A phenylalanine on a strand of the target sits at the heart of this site, where the binder's second helix, third helix and a loop all meet it. The target is a DUF370 domain-containing protein from Bacillaceae, and its partner is a 92-residue minibinder. Every structure and binding effect described here is computed rather than measured.

Target sequence: MYLHIGEEVMVRASKVIAIFDRRLLQSDWRANLPEAAQKSIKNISKHDVKSVVITEQTIYLSPLASTTLKKRMDASLEDLLN

Starting binder: MSVNELILEKVKEKYGEKMEEFMEILLEYAVEPEFYDENGNIIVLGLKEENGKYRGTVLDGDGNVADEEIDDEEFLDELISNFVDRFMRLLQ

Predicted complex (target, then binder):
Amino acid sequence: MYLHIGEEVMVRASKVIAIFDRRLLQSDWRANLPEAAQKSIKNISKHDVKSVVITEQTIYLSPLASTTLKKRMDASLEDLLN
Amino acid sequence: MSVNELILEKVKEKYGEKMEEFMEILLEYAVEPEFYDENGNIIVLGLKEENGKYRGTVLDGDGNVADEEIDDEEFLDELISNFVDRFMRLLQ
Repeated sequence: MYLHIGEEVMVRASKVIAIFDRRLLQSDWRANLPEAAQKSIKNISKHDVKSVVITEQTIYLSPLASTTLKKRMDASLEDLLN
Repeated sequence: MSVNELILEKVKEKYGEKMEEFMEILLEYAVEPEFYDENGNIIVLGLKEENGKYRGTVLDGDGNVADEEIDDEEFLDELISNFVDRFMRLLQ
């Protein structure tokens, strides 16, 4: 099962660890990351970044709001029920 | 104890106070962490604590989906530990 996280980027849903709200972007969150984690950040947004998607290998800066990504996850679960 | 408090206690235990403080900041903004059993066959979404009980949406390996109480302390610890270890692997 794949989650579309913006532009043409798809991630396997089982690889997603957490999704963070855009309010994180207003904090010093990146300054507190270890150097290895900072190197794993991939900005996939062409414009505004609206969420941060943490996966097992990559931290994505996503143009989609966290509420949008949650709805897509929930919709995928409902498809499994049908 | 809230699910975030369980996570923070596990982080402190395994990775120390500096990492616990960092995780506390991140968890303030987390929307929906995903939890997996040890083998990745069971997924638990929306895990939350209410009145001393833990509940979540459980997806088993046979395609079943149900809202269930997580009353097995060993399983709950497995879910929390796996989440912490997956997250910390990325940060190291």

Each round is compared with the parent sequence, meaning the best design up to that point. Round 1 changes binder arginine 86 to histidine, and the variant ranks lower. From the third helix, the arginine forms a salt bridge with target Glu56, hydrogen bonds to the Ser14 backbone and lies against Ile17. Histidine is shorter and mostly uncharged, so it probably cannot do the same work, though the variant yields no reliable model to check.

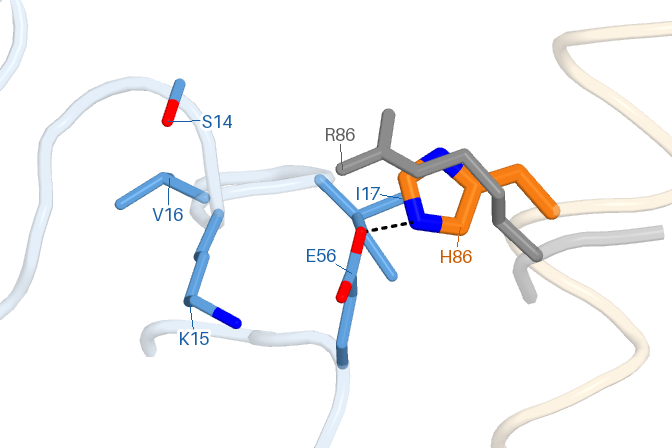
Arginine 86 to histidine near target Ser14, Ile17 and Glu56, with the old side chain gray, the new one orange and target residues blue. Each close-up shows one of several predicted models, with close polar atoms joined by dashes; some don't hold up in repeat predictions, and the text doesn't count them.

In round 2, leucine 26 to methionine ranks higher and enters the parent sequence. This second-helix position keeps its contacts with target Phe20 and Leu24 and now also reaches Trp29. The longer, more flexible side chain seems to cover this hydrophobic patch more fully.

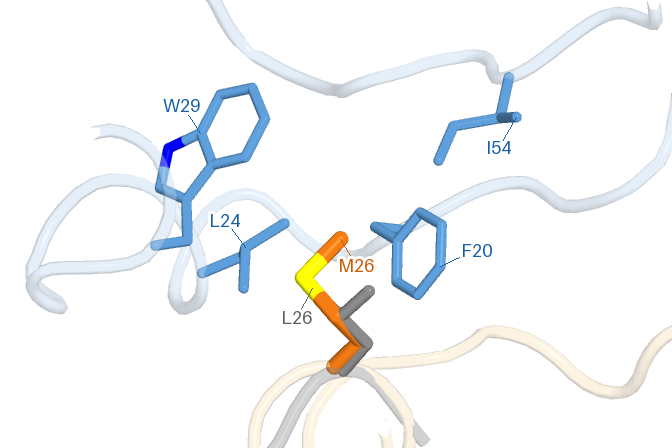
Leucine 26 to methionine, with target Phe20, Leu24 and Trp29.

Round 3, valine 31 to aspartate, ranks lower. The valine belongs to the binder's first strand, which pairs with the target backbone at Ile19, and it rests against Ile19 and Lys70. The variant cannot be placed with confidence. Aspartate is a poor strand former and costly to bury, and either could upset that pairing.

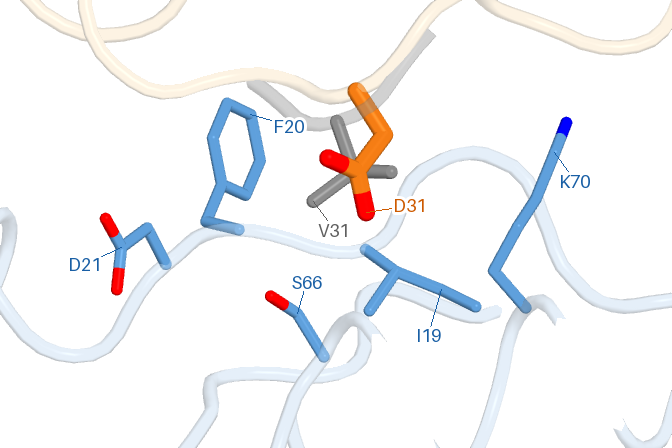
Valine 31 to aspartate, with target Ile19, Asp21 and Lys70.

Changing isoleucine 43 to valine in round 4 gives a lower rank. Neither side chain at this second-strand position holds a steady contact with the target, so the contacts do not explain the result.

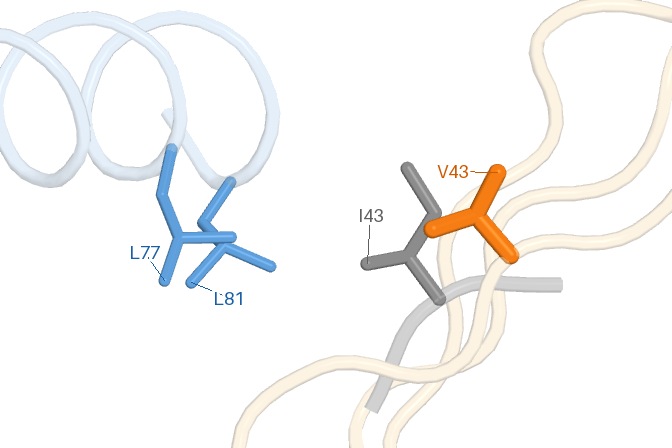
Isoleucine 43 to valine, with target Leu77 and Leu81.

Round 5 takes phenylalanine 22 to leucine, ranks far higher and is carried forward. Both residues, in the second helix, touch target Asn32 and Leu33. The differences appear elsewhere: binder Ile25 now meets target Trp29, and binder Val31 meets target Ser66. Removing the bulky ring may let the binder settle more closely.

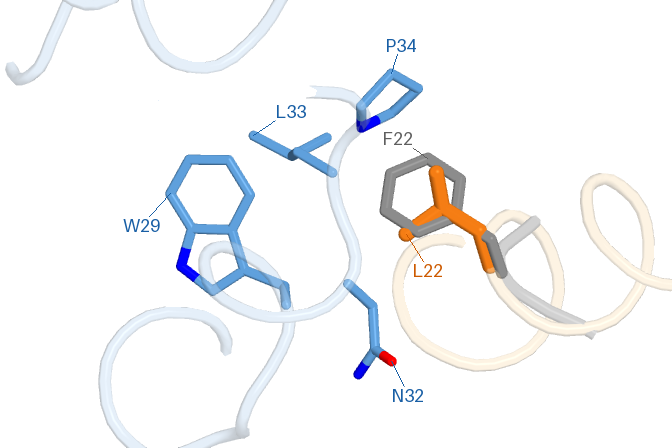
Phenylalanine 22 to leucine, with target Trp29, Asn32 and Leu33.

Round 6 combines alanine 30 to tyrosine, isoleucine 43 to phenylalanine, glycine 63 to leucine and leucine 90 to glutamine. The set ranks far lower. Binder Tyr30 adds target Ala18 to its Phe20 contact, while binder Phe43 and Leu63 find little or nothing to hold. Gln90, in the third helix, trades target Gln57 and Ile59 for Ile54 through Glu56, bonding to the Thr55 backbone. Binder Ile25 also loses target Trp29. Extra bulk or a polar group among the target's isoleucines could be responsible, but no mutation can be singled out.

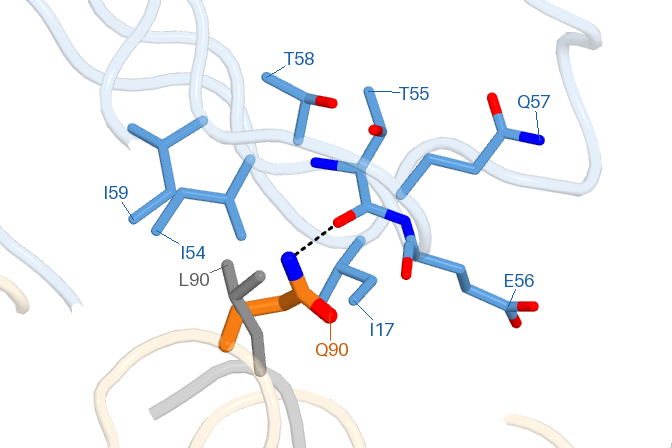
Leucine 90 to glutamine, with target Ile54, Thr55, Glu56 and Ile59.

With tyrosine 36 to glutamate, round 7 ranks far lower. The loop tyrosine only brushes target Ala13, Ser14 and Leu77, and glutamate brushes Ser14 alone, which hardly accounts for so large a drop. The salt bridge to target Lys70 also moves from binder Glu34 to Glu32, so another negative charge may disturb an already acidic stretch.

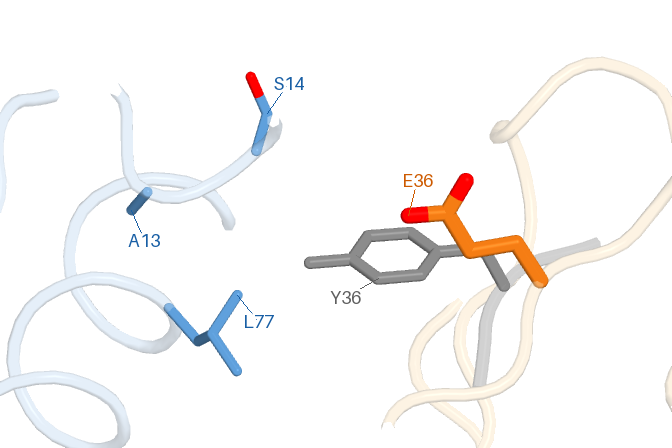
Tyrosine 36 to glutamate, with target Ala13, Ser14 and Leu77.

Round 8 changes glutamate 32 to phenylalanine, glycine 63 to leucine, phenylalanine 83 to valine and leucine 91 to asparagine, and the result ranks far lower. In the parent sequence, Glu32 has a backbone hydrogen bond with target Lys70 and Phe83 sits on target Ile17, while Gly63 and Leu91 make only glancing contact. No dependable pose emerges for the variant. A less hydrophobic third helix is one possible cause among several.

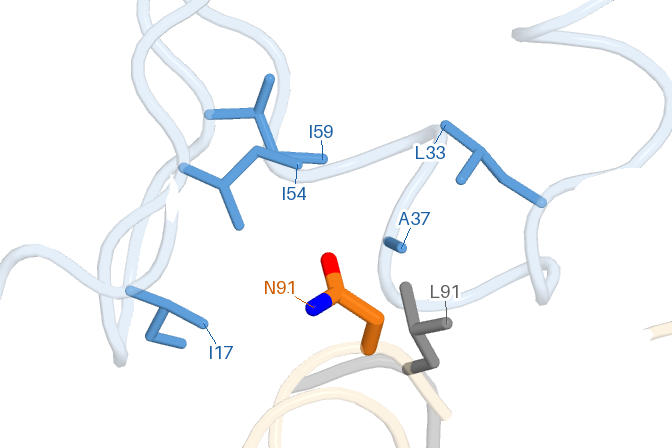
Leucine 91 to asparagine, with target Leu33, Ala37 and Ile59.

Leucine 59 to alanine ranks lower in round 9. From the fourth strand, leucine reaches target Leu77 and Leu81, whereas alanine keeps only Leu81. Reduced hydrophobic cover at the target's C-terminal end is the likely cost in this background.

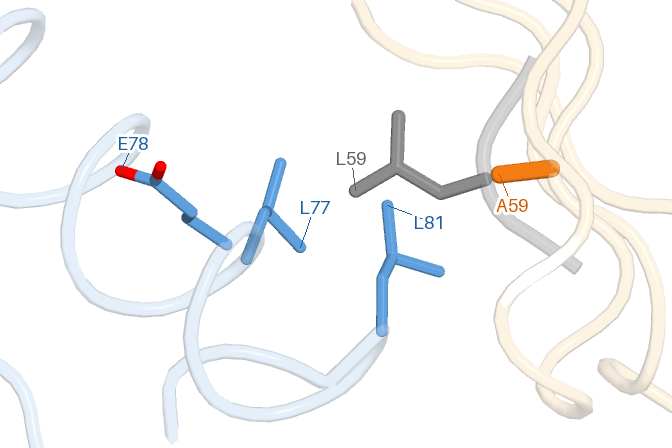
Leucine 59 to alanine, with target Leu77, Glu78 and Leu81.

Round 10, phenylalanine 87 to methionine, ranks higher and becomes the parent sequence. In the third helix, the ring contacts target Ile17, Ala18, Phe20 and Ile54, and methionine retains just Ile17 and Ile54. A flexible chain may fit between these branched residues more comfortably, even though it touches less of the target.

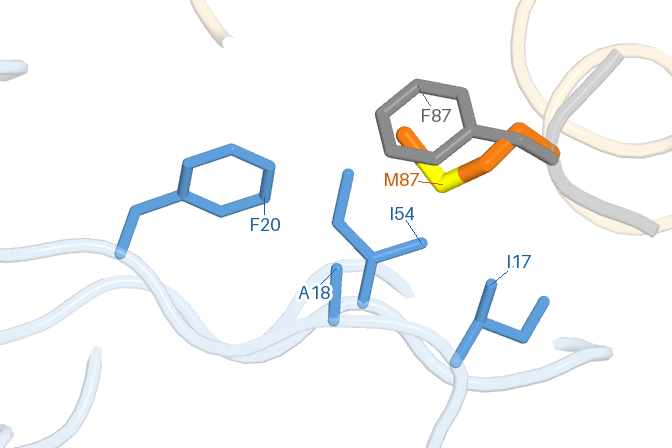
Phenylalanine 87 to methionine, with target Ile17, Phe20 and Ile54.

In round 11, valine 31 to phenylalanine ranks far lower. The backbone bond to target Ile19 survives, as does packing with Ile19 and Lys70, but the Ser66 contact goes. Taken with the aspartate result, this suggests the position needs a side chain that is compact as well as nonpolar.

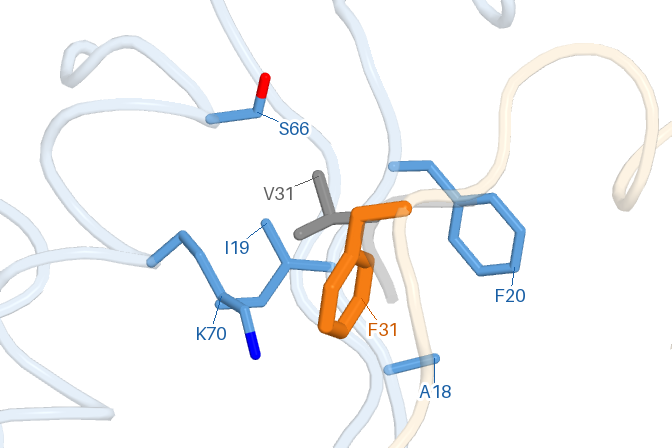
Valine 31 to phenylalanine, with target Ile19, Ser66 and Lys70.

Round 12 combines glutamate 34 to glutamine, tyrosine 36 to glutamine, glycine 61 to lysine and leucine 90 to valine. The set ranks higher, and all four are kept. Binder position 34 gives up a salt bridge with target Lys70 and contact with Leu77, but also sheds a charge close to Asp74. As glutamine, it hydrogen bonds with the target backbone at Ala13, Val16 and Ile17, while binder Gln36 bonds to the backbone of Ser14.

In another loop, binder Lys61 reaches target Leu81 and Asn82, where glycine had no steady partner. Binder Val90 keeps target Ile59 and exchanges Gln57 for Ile54 and Glu56. Neutral amides can both donate and accept hydrogen bonds, which plausibly suits exposed backbone, but the gain belongs to the group.

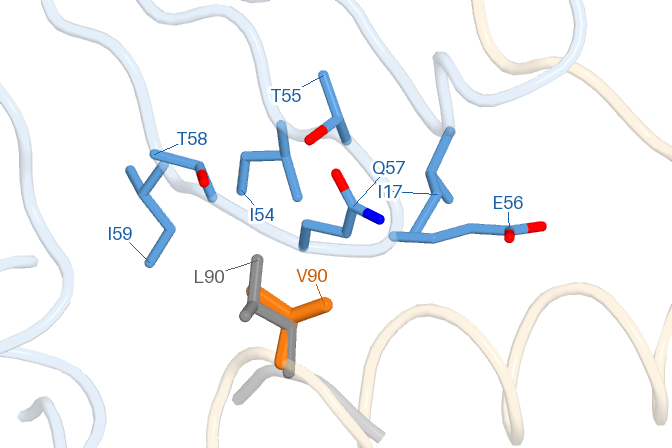
Leucine 90 to valine, with target Ile54, Glu56 and Ile59.

Round 13 applies leucine 59 to alanine to this newer parent sequence, and it ranks about the same, so leucine stays. Packing on target Leu77 and Leu80 fades to a light touch on Leu77 and Leu81, while binder Ile43 picks up Leu80. That compensation may be why a mutation that costs something in round 9 is tolerated here.

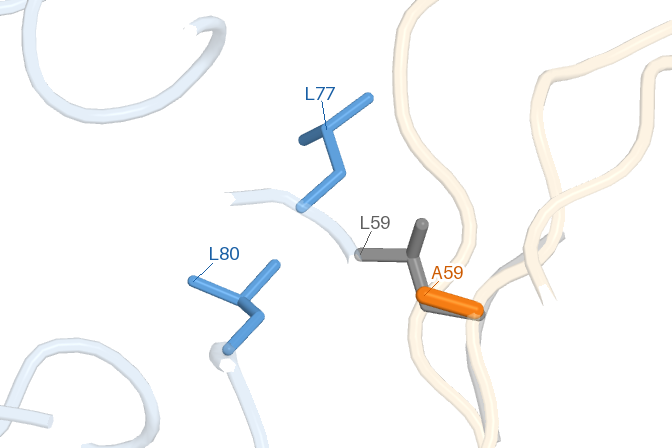
Leucine 59 to alanine, with target Leu77 and Leu80.

Alanine 30 to glycine, leucine 45 to glutamate, leucine 59 to lysine and phenylalanine 83 to leucine together rank far lower in round 14. Binder Gly30 swaps packing on target Phe20 for a backbone bond with Asp21. Glu45, on the binder's second strand, brings a negative charge near target Asp74. Binder Lys59 keeps target Leu77 but loses Leu80, and binder Leu83 still meets Ile17. Charge repulsion and lost hydrophobic cover are both plausible, though their shares cannot be separated.

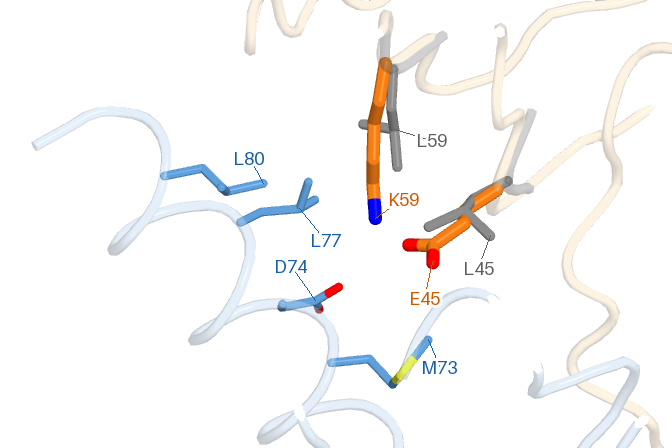
Leucine 59 to lysine and leucine 45 to glutamate, with target Asp74, Leu77 and Leu80.

Round 15 changes glutamate 32 to tryptophan, which leaves the rank essentially level and is not kept. This first-strand position retains its backbone bond to target Ile19. The indole leaves Lys70, spreads over target Val16, Ile19, Met73 and Leu80, and hydrogen bonds to Asp74. Meanwhile binder Gln34 loses its packing on target Val16 and binder Arg86 loses its bond to that residue, which may cancel the gains.

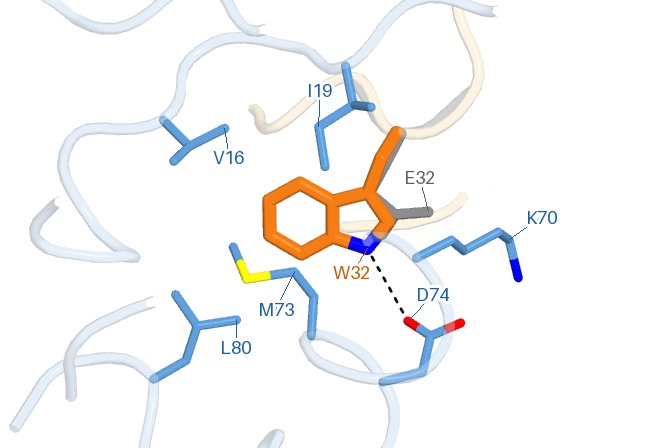
Glutamate 32 to tryptophan, with target Val16, Ile19, Met73, Asp74 and Leu80.

Round 16 brings glutamine 34 to tryptophan, isoleucine 43 to valine, arginine 86 to lysine and valine 90 to tyrosine, and it ranks far lower. Binder Trp34 replaces hydrogen bonds to the target backbone with packing on Val16 through Ile19 and on Met73. Binder Lys86 keeps the Glu56 salt bridge but not the bond to Val16, and binder Val43 touches target Leu80 and Leu81. Tyr90 makes extensive contact along target Ile54 to Ile59, yet binder Ile25 comes away from target Trp29. The large rings may shift the binder's seating, though the mutations are confounded.

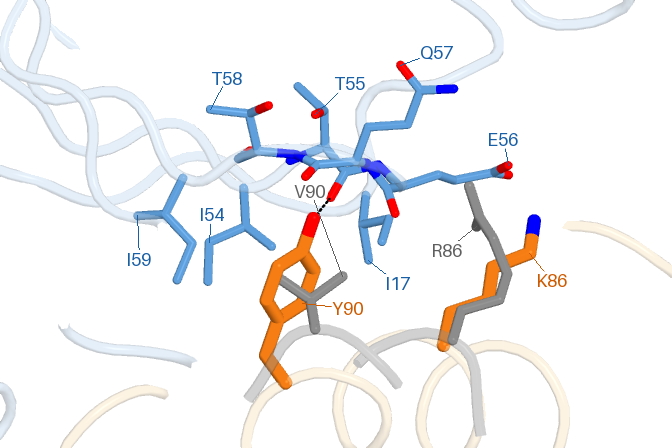
Valine 90 to tyrosine and arginine 86 to lysine, with target Ile17, Ile54, Glu56 and Ile59.

For round 17, methionine 87 to tryptophan ranks far lower. Tryptophan keeps target Ile17 and Ile54 and adds Phe20, but distant contacts rearrange. Binder Leu22 loses target Trp29 and binder Glu32 loses Lys70, while packing around the target's C-terminal leucines is redistributed. Since methionine outranks both aromatics tried here, a rigid ring probably crowds this spot.

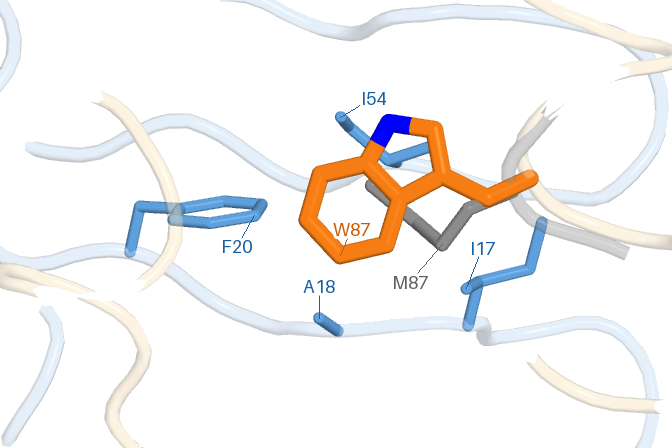
Methionine 87 to tryptophan, with target Ile17, Phe20 and Ile54.

The best design overall is the one from round 12, carrying Leu22, Met26, Gln34, Gln36, Lys61, Met87 and Val90. It ranks far higher than the start, and its interface is predicted with confidence.

Final binder: MSVNELILEKVKEKYGEKMEELMEIMLEYAVEPQFQDENGNIIVLGLKEENGKYRGTVLDKDGNVADEEIDDEEFLDELISNFVDRMMRVLQ

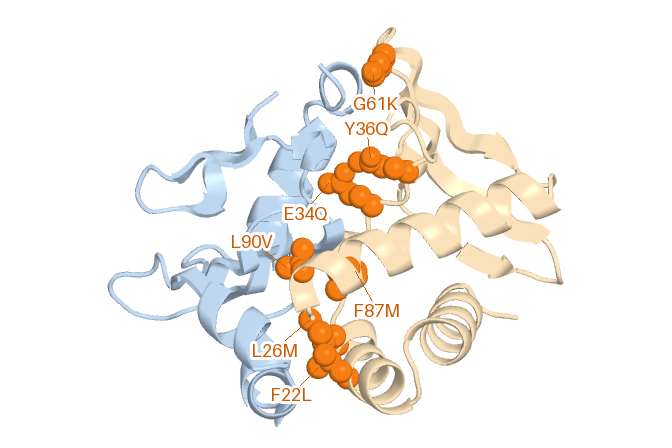
The whole final complex, with the target pale blue, the binder pale orange and side chains that differ from the start as orange spheres.

Against this target, the predictions favor a binder that pairs with the target backbone from Ile17 to Asp21, using binder positions 29, 31, 32 and 34, with a compact valine at 31. Beside that pairing they favor nonaromatic hydrophobic side chains at three helical positions: leucine at 22 and methionine at 26 around target Trp29, and methionine at 87 against target Ile17 and Ile54. Binder Phe83 and Val90 extend that surface, and Ile43 and Leu59 cover the target's C-terminal leucines, although the need for Leu59 depends on the background.

Among polar residues, the predictions favor arginine at 86 facing target Glu56. Glutamines at 34 and 36 suit the target backbone around Ser14, with the caveat that they are supported only together with Lys61 and Val90. The things to avoid are aromatic rings at 22, 31 and 87, acidic residues at 31 and 36 and, less certainly, a new negative charge at 45 beside target Asp74.